The target is a DUF4258 domain-containing protein from Coriobacteriia, possibly a single domain of it: MEKVIVLDRVTERHPDVSKQDAADAWNNCITCMPAYKGDPDRYLAIGADSKGRLIELVVVRKEGGLWLVIHGQTPPQESIKRLLGFGRRKK

The starting design is a 94-residue minibinder: PFDYAAFSRRLRSDPRLARQLLELLRDMFRRASPAVIERLRRDFPEVHRAIFGDGDPAAPDEAAKRSMMKLLRQMIARNLRLKRAGLPPRWPPQ

The two are predicted to dock like this:
Amino acid sequence: MEKVIVLDRVTERHPDVSKQDAADAWNNCITCMPAYKGDPDRYLAIGADSKGRLIELVVVRKEGGLWLVIHGQTPPQESIKRLLGFGRRKK
Amino acid sequence: PFDYAAFSRRLRSDPRLARQLLELLRDMFRRASPAVIERLRRDFPEVHRAIFGDGDPAAPDEAAKRSMMKLLRQMIARNLRLKRAGLPPRWPPQ
């Protein structure tokens, strides 16, 4: 059993990203950082799906090693790329 | 499991994917610590040159693409190990 659940709204808002595409991208995560300004359990990420796409994700860490994907979109937006870069610099 | 061969073929045949991946790596490493950047220079010199050198980041050459795939494989594998251990993926490594 994979420890990933993908919310229906991911596919509803972005029909070109299926639940399996989002789960694959999370499994193939390239970069990830906790959300600096948000929920401490929330993560911004970019991963690769099985179709050779880069997918931006927002994922929430749950207990028991469960990950909940609440957003998925391709290609990654410029704003999320900048936030991922900012996460490495000190405030 | 991640289909490394399929993604490598897409990277070689799709200049937009190659640009997107290089720009992502550039954003990640331009803000990394000096130790992480030096490790990149030693272990993945073609990627280091594509990010930090004089070249145009819009068009990585074949050597840079090969090196990008090797780096990507390490990053994905490390993040998968972290998730299997119940830990969040992270980048850059400390």

The site spans the target's helix residues Trp26 and Asn27, the loop at Asn28 and Cys29, and strand residues including Ile30, Thr31, Cys32, Ile46, Ala48 and Gly52. The binder meets it mainly with helices 1, 2 and 5 and its terminal loops. All structures and binding changes here come from computation, and none has been observed experimentally. Each round is compared with the reference, the best design up to that point.

## Round 1: F2Y

What does a hydroxyl do for Phe2, in the binder's N-terminal loop? F2Y gives a large predicted loss. Phe2 lies against the target's Asn28 and Ala48, whereas tyrosine keeps only Asn28. The added polar group may fit poorly where the plain ring sits, and the substitution is dropped.

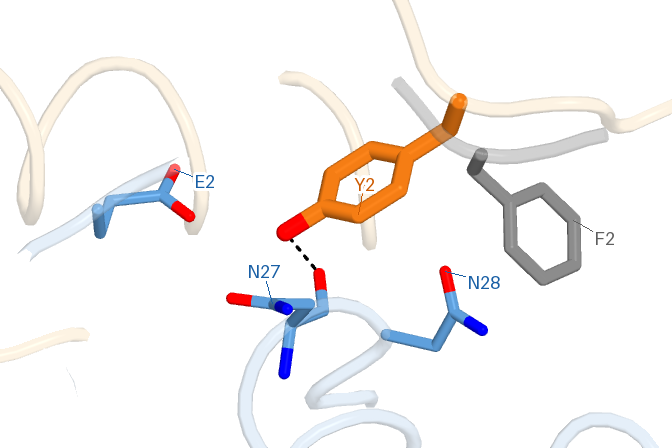
F2Y near the target's Glu2, Asn27 and Asn28, with the old binder laid onto the new pose, the old side chain gray, the new one orange and target residues blue. Throughout, dashed lines are the polar contacts of just the one model drawn; the text counts only contacts that most of the models share.

## Round 2: L72F

How does an aromatic ring fare at Leu72, in the binder's helix 5? L72F is computed to be strongly unfavorable. Both side chains touch the target's Ile30, so the contacts alone do not explain the result. A broad, rigid ring may simply fit the space less well, and leucine stays.

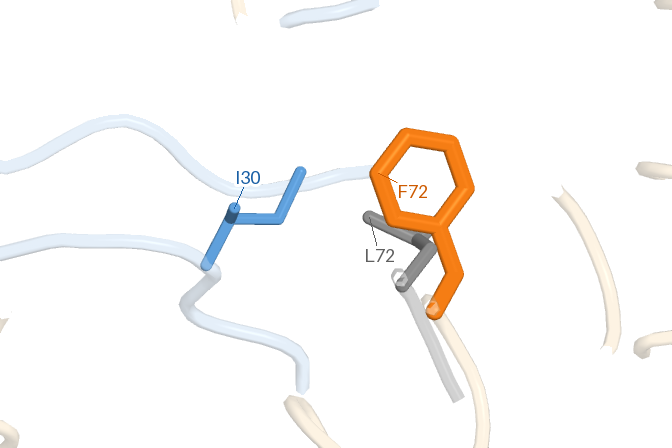
L72F beside the target's Ile30.

## Round 3: M28R

What happens when Met28, in the binder's helix 2, becomes arginine? Predicted affinity is far lower with M28R. Methionine rests against the target's Thr31, while arginine hydrogen-bonds to Thr31 and to the backbone of the target's Leu84. Those bonds probably fail to repay the cost of taking a charge out of water and giving up nonpolar packing. Met28 is retained.

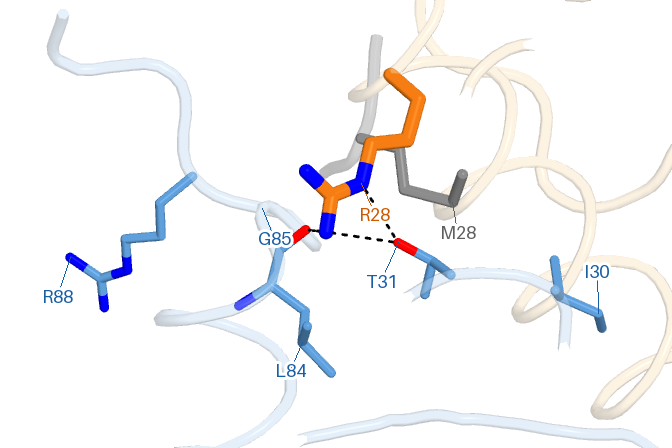
M28R among the target's Ile30, Thr31, Leu84, Gly85 and Arg88.

## Round 4: L17I/L72F

What if L72F is paired with a substitution in helix 2? L17I/L72F brings a large predicted loss. In the reference, the binder's Leu17 grazes the target's Gly52 and Leu54, and its Leu72 meets the target's Ile30. The variant cannot be placed reliably, so its contacts are unknown. Since L72F does badly alone, the effect of L17I remains open, and neither is kept.

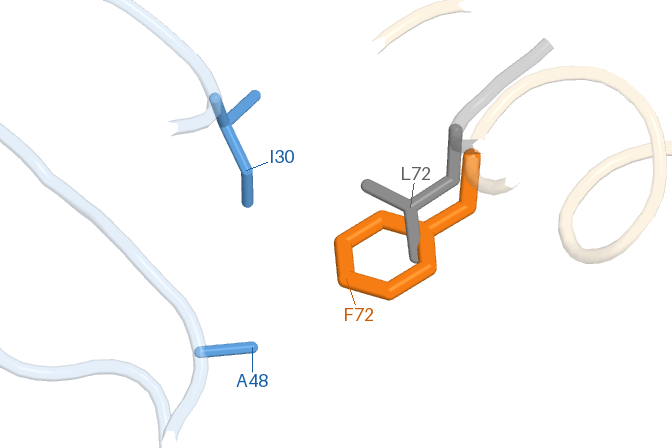
L72F with the target's Ile30 and Ala48.

## Round 5: L80R

How does arginine compare with leucine at position 80 of the binder's helix 5? L80R is computed to be favorable. Leu80 only brushes the target's Asn27, but arginine hydrogen-bonds to that residue's backbone and to the target's Asn28. A long polar side chain seems to suit this asparagine-rich edge, even though the binder's Gly86 loses its backbone hydrogen bond to the target's Arg61. This design becomes the reference.

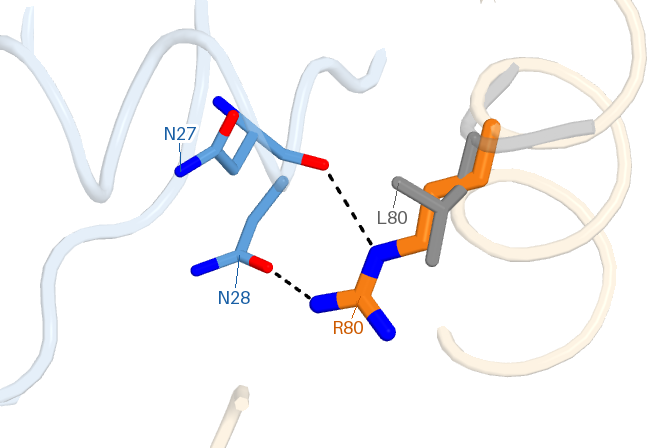
L80R beside the target's Asn27 and Asn28.

## Round 6: E23W

What follows from putting tryptophan at Glu23, in the binder's helix 2? E23W lowers predicted affinity. In the current reference, the glutamate forms a salt bridge with the target's Lys81, whereas tryptophan merely skims the target's Glu78. The binder's Arg31 also loses contact with the target's Phe86. A bulky ring seems to find little to do among these charges, and Glu23 stays.

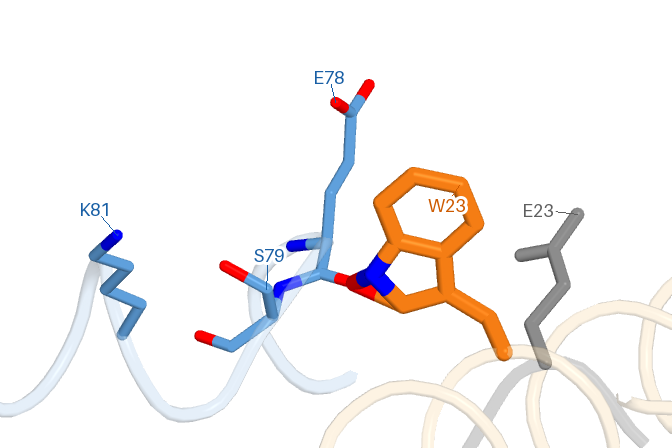
E23W near the target's Glu78, Ser79 and Lys81.

## Round 7: V47A

What is the effect of trimming Val47, in the binder's helix 4? V47A yields a predicted gain. Neither side chain has a steady contact with the target, so the effect is presumably indirect, perhaps through how the helices settle together. The binder's Phe7 gains contact with the target's Leu54 and its Ile76 with the target's Ile30, while its Arg31 leaves the target's Gly85. Ala47 joins Arg80 in the reference.

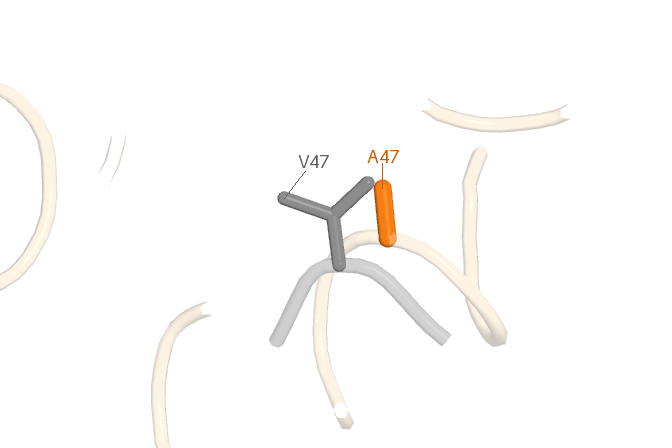
V47A, with no target residue close enough to be drawn.

## Round 8: L21Y/K83T

How do tyrosine in helix 2 and threonine in helix 5 fare together? Predicted affinity is higher with L21Y/K83T. The binder's Leu21 hardly reaches the target's Leu54, but tyrosine lies across the target's Ile30, Gly52 and Leu54 and hydrogen-bonds to the Gly52 backbone. Its ring can cover nonpolar surface while its hydroxyl finds a partner.

The binder's Lys83 has a salt bridge with the target's Glu2 and hydrogen bonds to the backbone of the target's Trp26 and Asn27. Threonine gives these up, stays against Trp26, and adds packing and a backbone hydrogen bond with the target's Trp67. Nearby, the binder's Leu24 gains the target's Leu54 and its Pro88 gains Trp67, though its Phe2, Phe7 and Arg10 each lose a contact. Neither substitution can be credited alone, and both enter the reference.

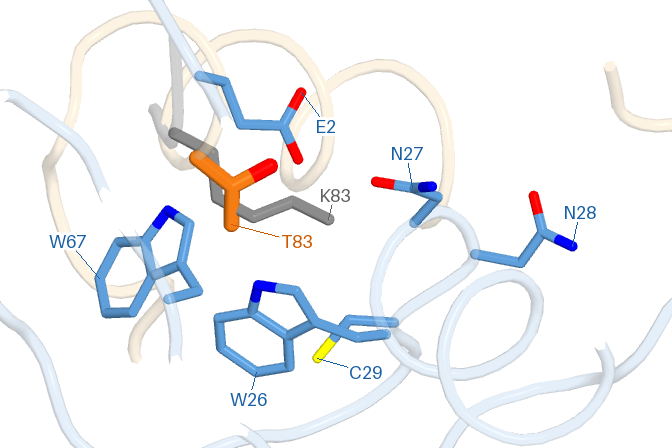
K83T with the target's Glu2, Trp26, Asn27, Asn28, Cys29 and Trp67.

## Round 9: L17Y/Y21R

What if the binder's helix 2 carries tyrosine at 17 and arginine at 21? L17Y/Y21R is computed to be highly unfavorable. In the reference, Leu17 touches the target's Gly52 and Tyr21 covers the target's Ile30, Gly52 and Leu54. The variant has no trustworthy binding position. Extra bulk at 17 or a charge on this nonpolar patch could be responsible, and both substitutions are discarded.

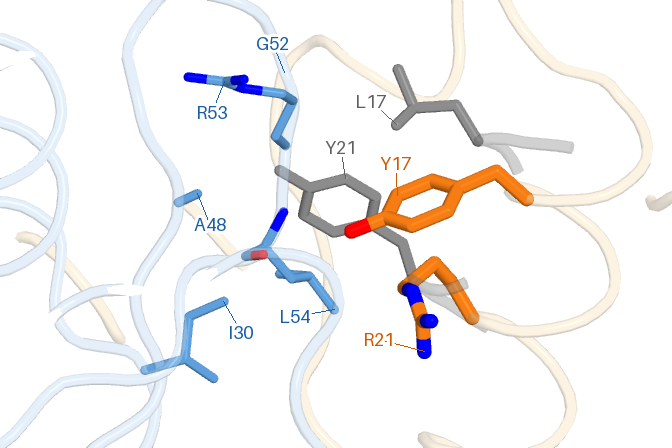
L17Y/Y21R near the target's Ile30, Ala48, Gly52, Arg53 and Leu54.

## Round 10: D27H

How does histidine do in place of Asp27, in the binder's helix 2? D27H leaves predicted affinity about the same. Aspartate sits against the target's Phe86, and histidine against the target's Lys81 instead. The negative charge appears dispensable, but the exchange offers no advantage and the reference stands.

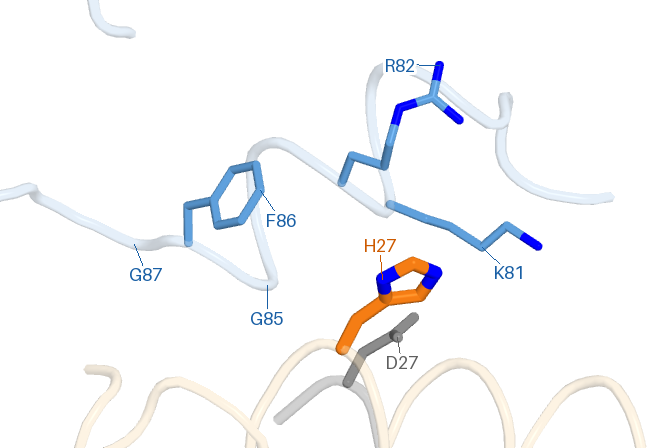
D27H near the target's Lys81, Arg82, Gly85, Phe86 and Gly87.

## Round 11: Q20I

What does a nonpolar side chain do at Gln20, also in the binder's helix 2? Q20I is computed to be roughly neutral. Isoleucine turns a faint contact with the target's Leu54 into real packing. Elsewhere, the binder's Asp27 gains a salt bridge with the target's Lys81, its Arg31 a hydrogen bond to the target's Gly87 backbone, and its Trp91 contact with the target's Thr31. Added contacts need not add predicted affinity, and Gln20 stays.

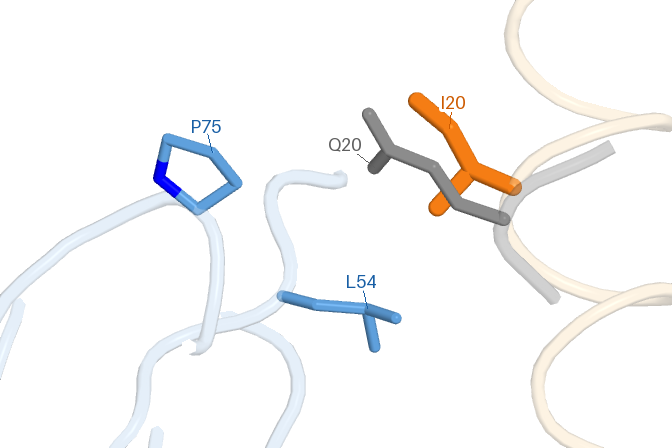
Q20I beside the target's Leu54 and Pro75.

## Round 12: D27E

What comes of lengthening the binder's Asp27 while keeping its charge? D27E produces a predicted loss. Glutamate trades contact with the target's Phe86 for the target's Lys81, without forming a salt bridge. Histidine makes the same trade at no evident cost, so the change of partner does not explain the outcome. Aspartate is retained.

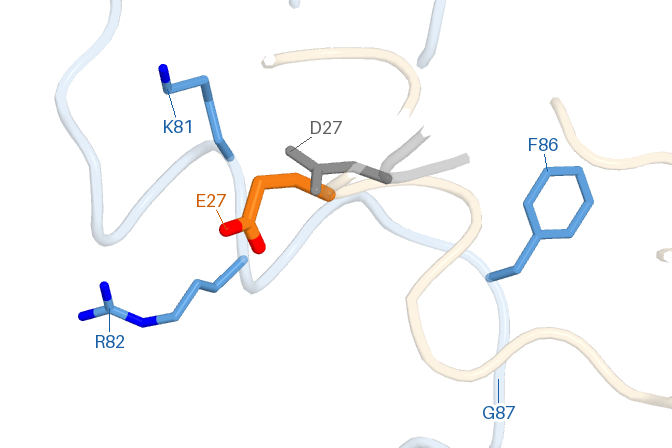
D27E near the target's Lys81, Arg82, Phe86 and Gly87.

## Round 13: R80I/P89R

What happens with isoleucine at 80 in helix 5 and arginine at 89 in the binder's C-terminal loop? R80I/P89R is computed to be unfavorable. Arg80 by now rests against the target's Asn27, which isoleucine scarcely reaches. Pro89 nestles among the target's Trp26, Cys29 and Cys32, whereas arginine only grazes the target's Cys32 and Met33.

The binder shifts, and its Asn79 and Thr83 lose their hydrogen bonds to the target's Ile30 and Trp67, respectively. Proline's compact ring may hold the loop in place, but the substitutions cannot be judged separately. Neither is kept.

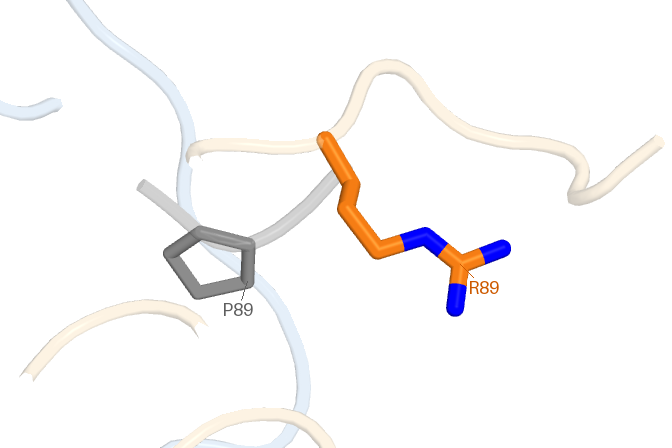
P89R, with the old binder laid onto the new pose and no target residue close enough to be drawn.

## Round 14: I76A

How does the binder respond to a smaller side chain at Ile76, in helix 5? Predicted affinity falls with I76A. Isoleucine spans the target's Asn28 and Ile30, while alanine reaches only Asn28. The lost nonpolar packing is a likely cause, and new contacts from the binder's Phe2 and Tyr21 do not make up for it. Ile76 stays.

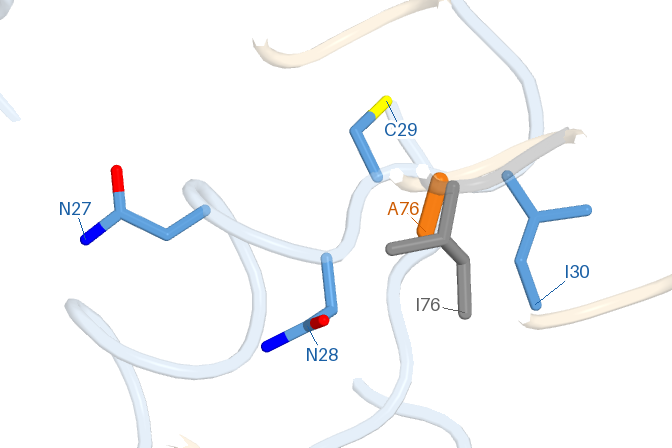
I76A with the target's Asn27, Asn28, Cys29 and Ile30.

## Round 15: I76W

And with a larger side chain at the same position? I76W leads to a large predicted loss. Tryptophan touches the target's Asn28 and Ala48 and hydrogen-bonds to the Asn28 backbone, but it too misses Ile30. The binder's Leu24, Met28 and Leu72 also lose the target's Ile46, Thr31 and Ile30, respectively. The large ring may pry the central interface apart, and it is not adopted.

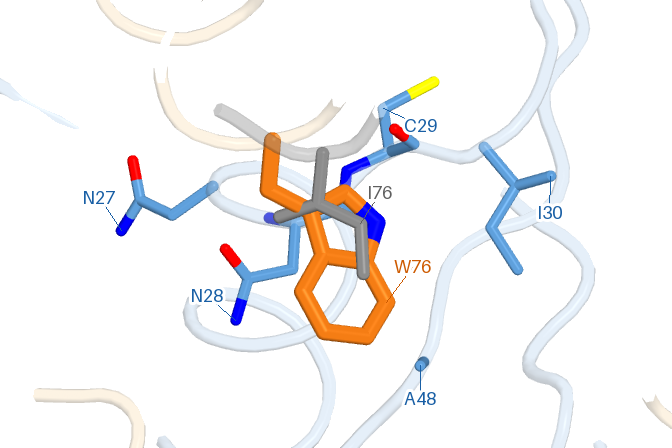
I76W with the target's Asn27, Asn28, Cys29, Ile30 and Ala48.

## Round 16: E23V

What does valine do at the binder's Glu23? E23V makes little difference to predicted affinity. In this reference the glutamate no longer has a steady target contact, and valine just brushes the target's Lys81. Unlike in round 6, there is no salt bridge to lose and no large ring to fit, either of which may explain the tolerance. The reference is unchanged.

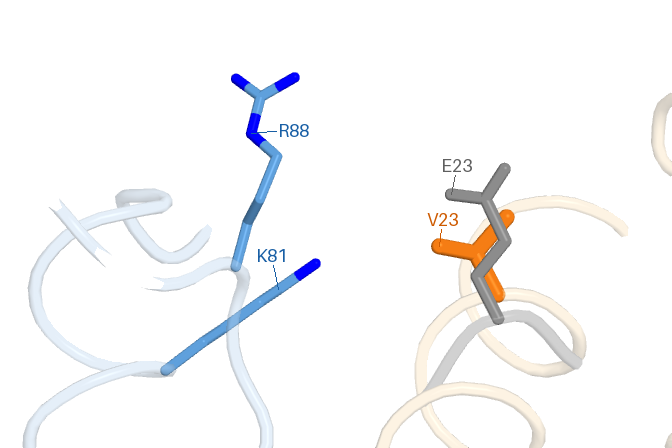
E23V near the target's Lys81 and Arg88.

## Round 17: F2Y/I76L

How does tyrosine at 2 combine with leucine at 76? F2Y/I76L is computed to be very unfavorable. The binder's Phe2 now touches only the target's Asn28, while tyrosine also reaches Asp24, Asp49 and Ser50 and hydrogen-bonds to the target's backbone from Ala48 to Ser50. Leucine, however, keeps Asn28 and loses Ile30, and the binder's Leu24, Met28 and Leu72 lose the same contacts as with I76W. Gains at the edge seem not to offset losses at the center. F2Y is already costly alone, so leucine's share is unknown, and both are dropped.

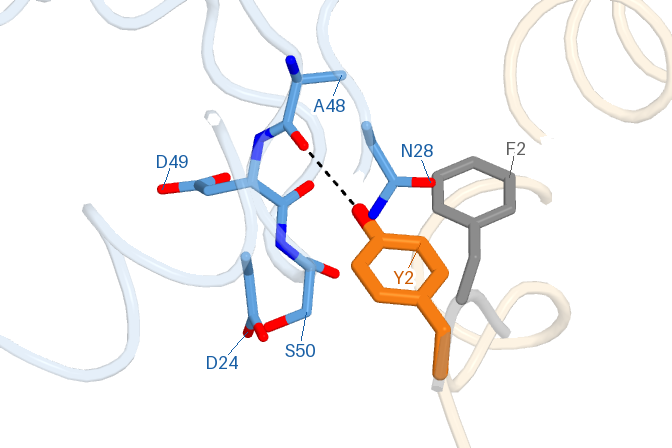
F2Y with the target's Asp24, Asn28, Ala48, Asp49 and Ser50.

## Round 18: R10V

What happens when Arg10, in the binder's helix 1, becomes valine? Predicted affinity is essentially unchanged by R10V. Arginine lies along the target's Lys51 and hydrogen-bonds to its backbone, whereas valine hardly meets it. That contact apparently contributes little, perhaps because it pairs like charges. Arg10 stays.

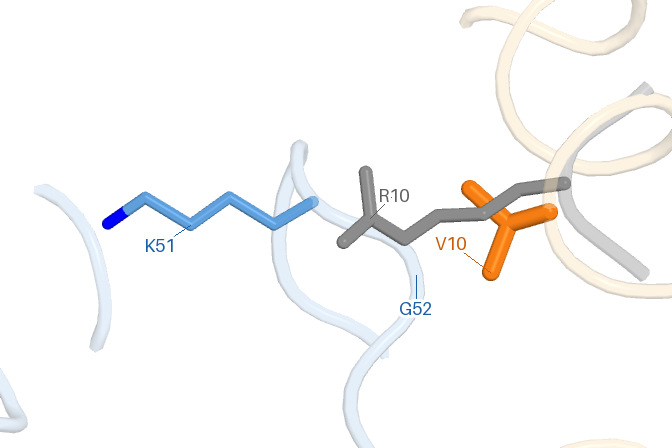
R10V near the target's Lys51 and Gly52.

## What this target wants

The best design overall carries L21Y/V47A/L80R/K83T, with a confidently modelled interface and a large predicted gain over the start: PFDYAAFSRRLRSDPRLARQYLELLRDMFRRASPAVIERLRRDFPEAHRAIFGDGDPAAPDEAAKRSMMKLLRQMIARNRRLTRAGLPPRWPPQ

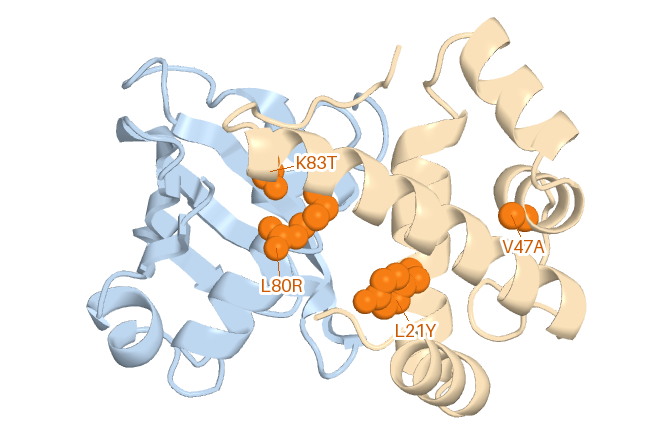
The whole final complex, with the target pale blue, the binder pale orange and the side chains that differ from the start as orange spheres.

The predictions favor closely fitted nonpolar side chains around the target's Ile30, supplied by the binder's Tyr21, Leu24, Met28, Leu72 and Ile76. Leucine outperforms phenylalanine at 72, isoleucine outperforms alanine and tryptophan at 76, and methionine outperforms arginine at 28. Tyr21 extends this cover to the target's Gly52 and Leu54, although its predicted benefit is known only together with Thr83.

Along the target's Trp26 to Cys32, the favored design uses Arg80 beside the asparagines and Asn79 for hydrogen bonds to the target backbone. The binder's Thr83, Pro88 and Pro89 lie against the target's Trp26, Tyr43 and Trp67, and its Trp91 pairs backbone to backbone with the target's Cys32. Of these, only Arg80 is tested alone. Away from the interface, alanine is preferred to valine at binder position 47.

Binder positions 10, 20, 23 and 27 tolerate some change, though tryptophan at 23 and glutamate at 27 bring predicted losses. Above all, the predictions argue against tyrosine at 2, extra bulk at 72 or 76, arginine at 28, and new peripheral hydrogen bonds that come at the expense of packing around the target's Ile30.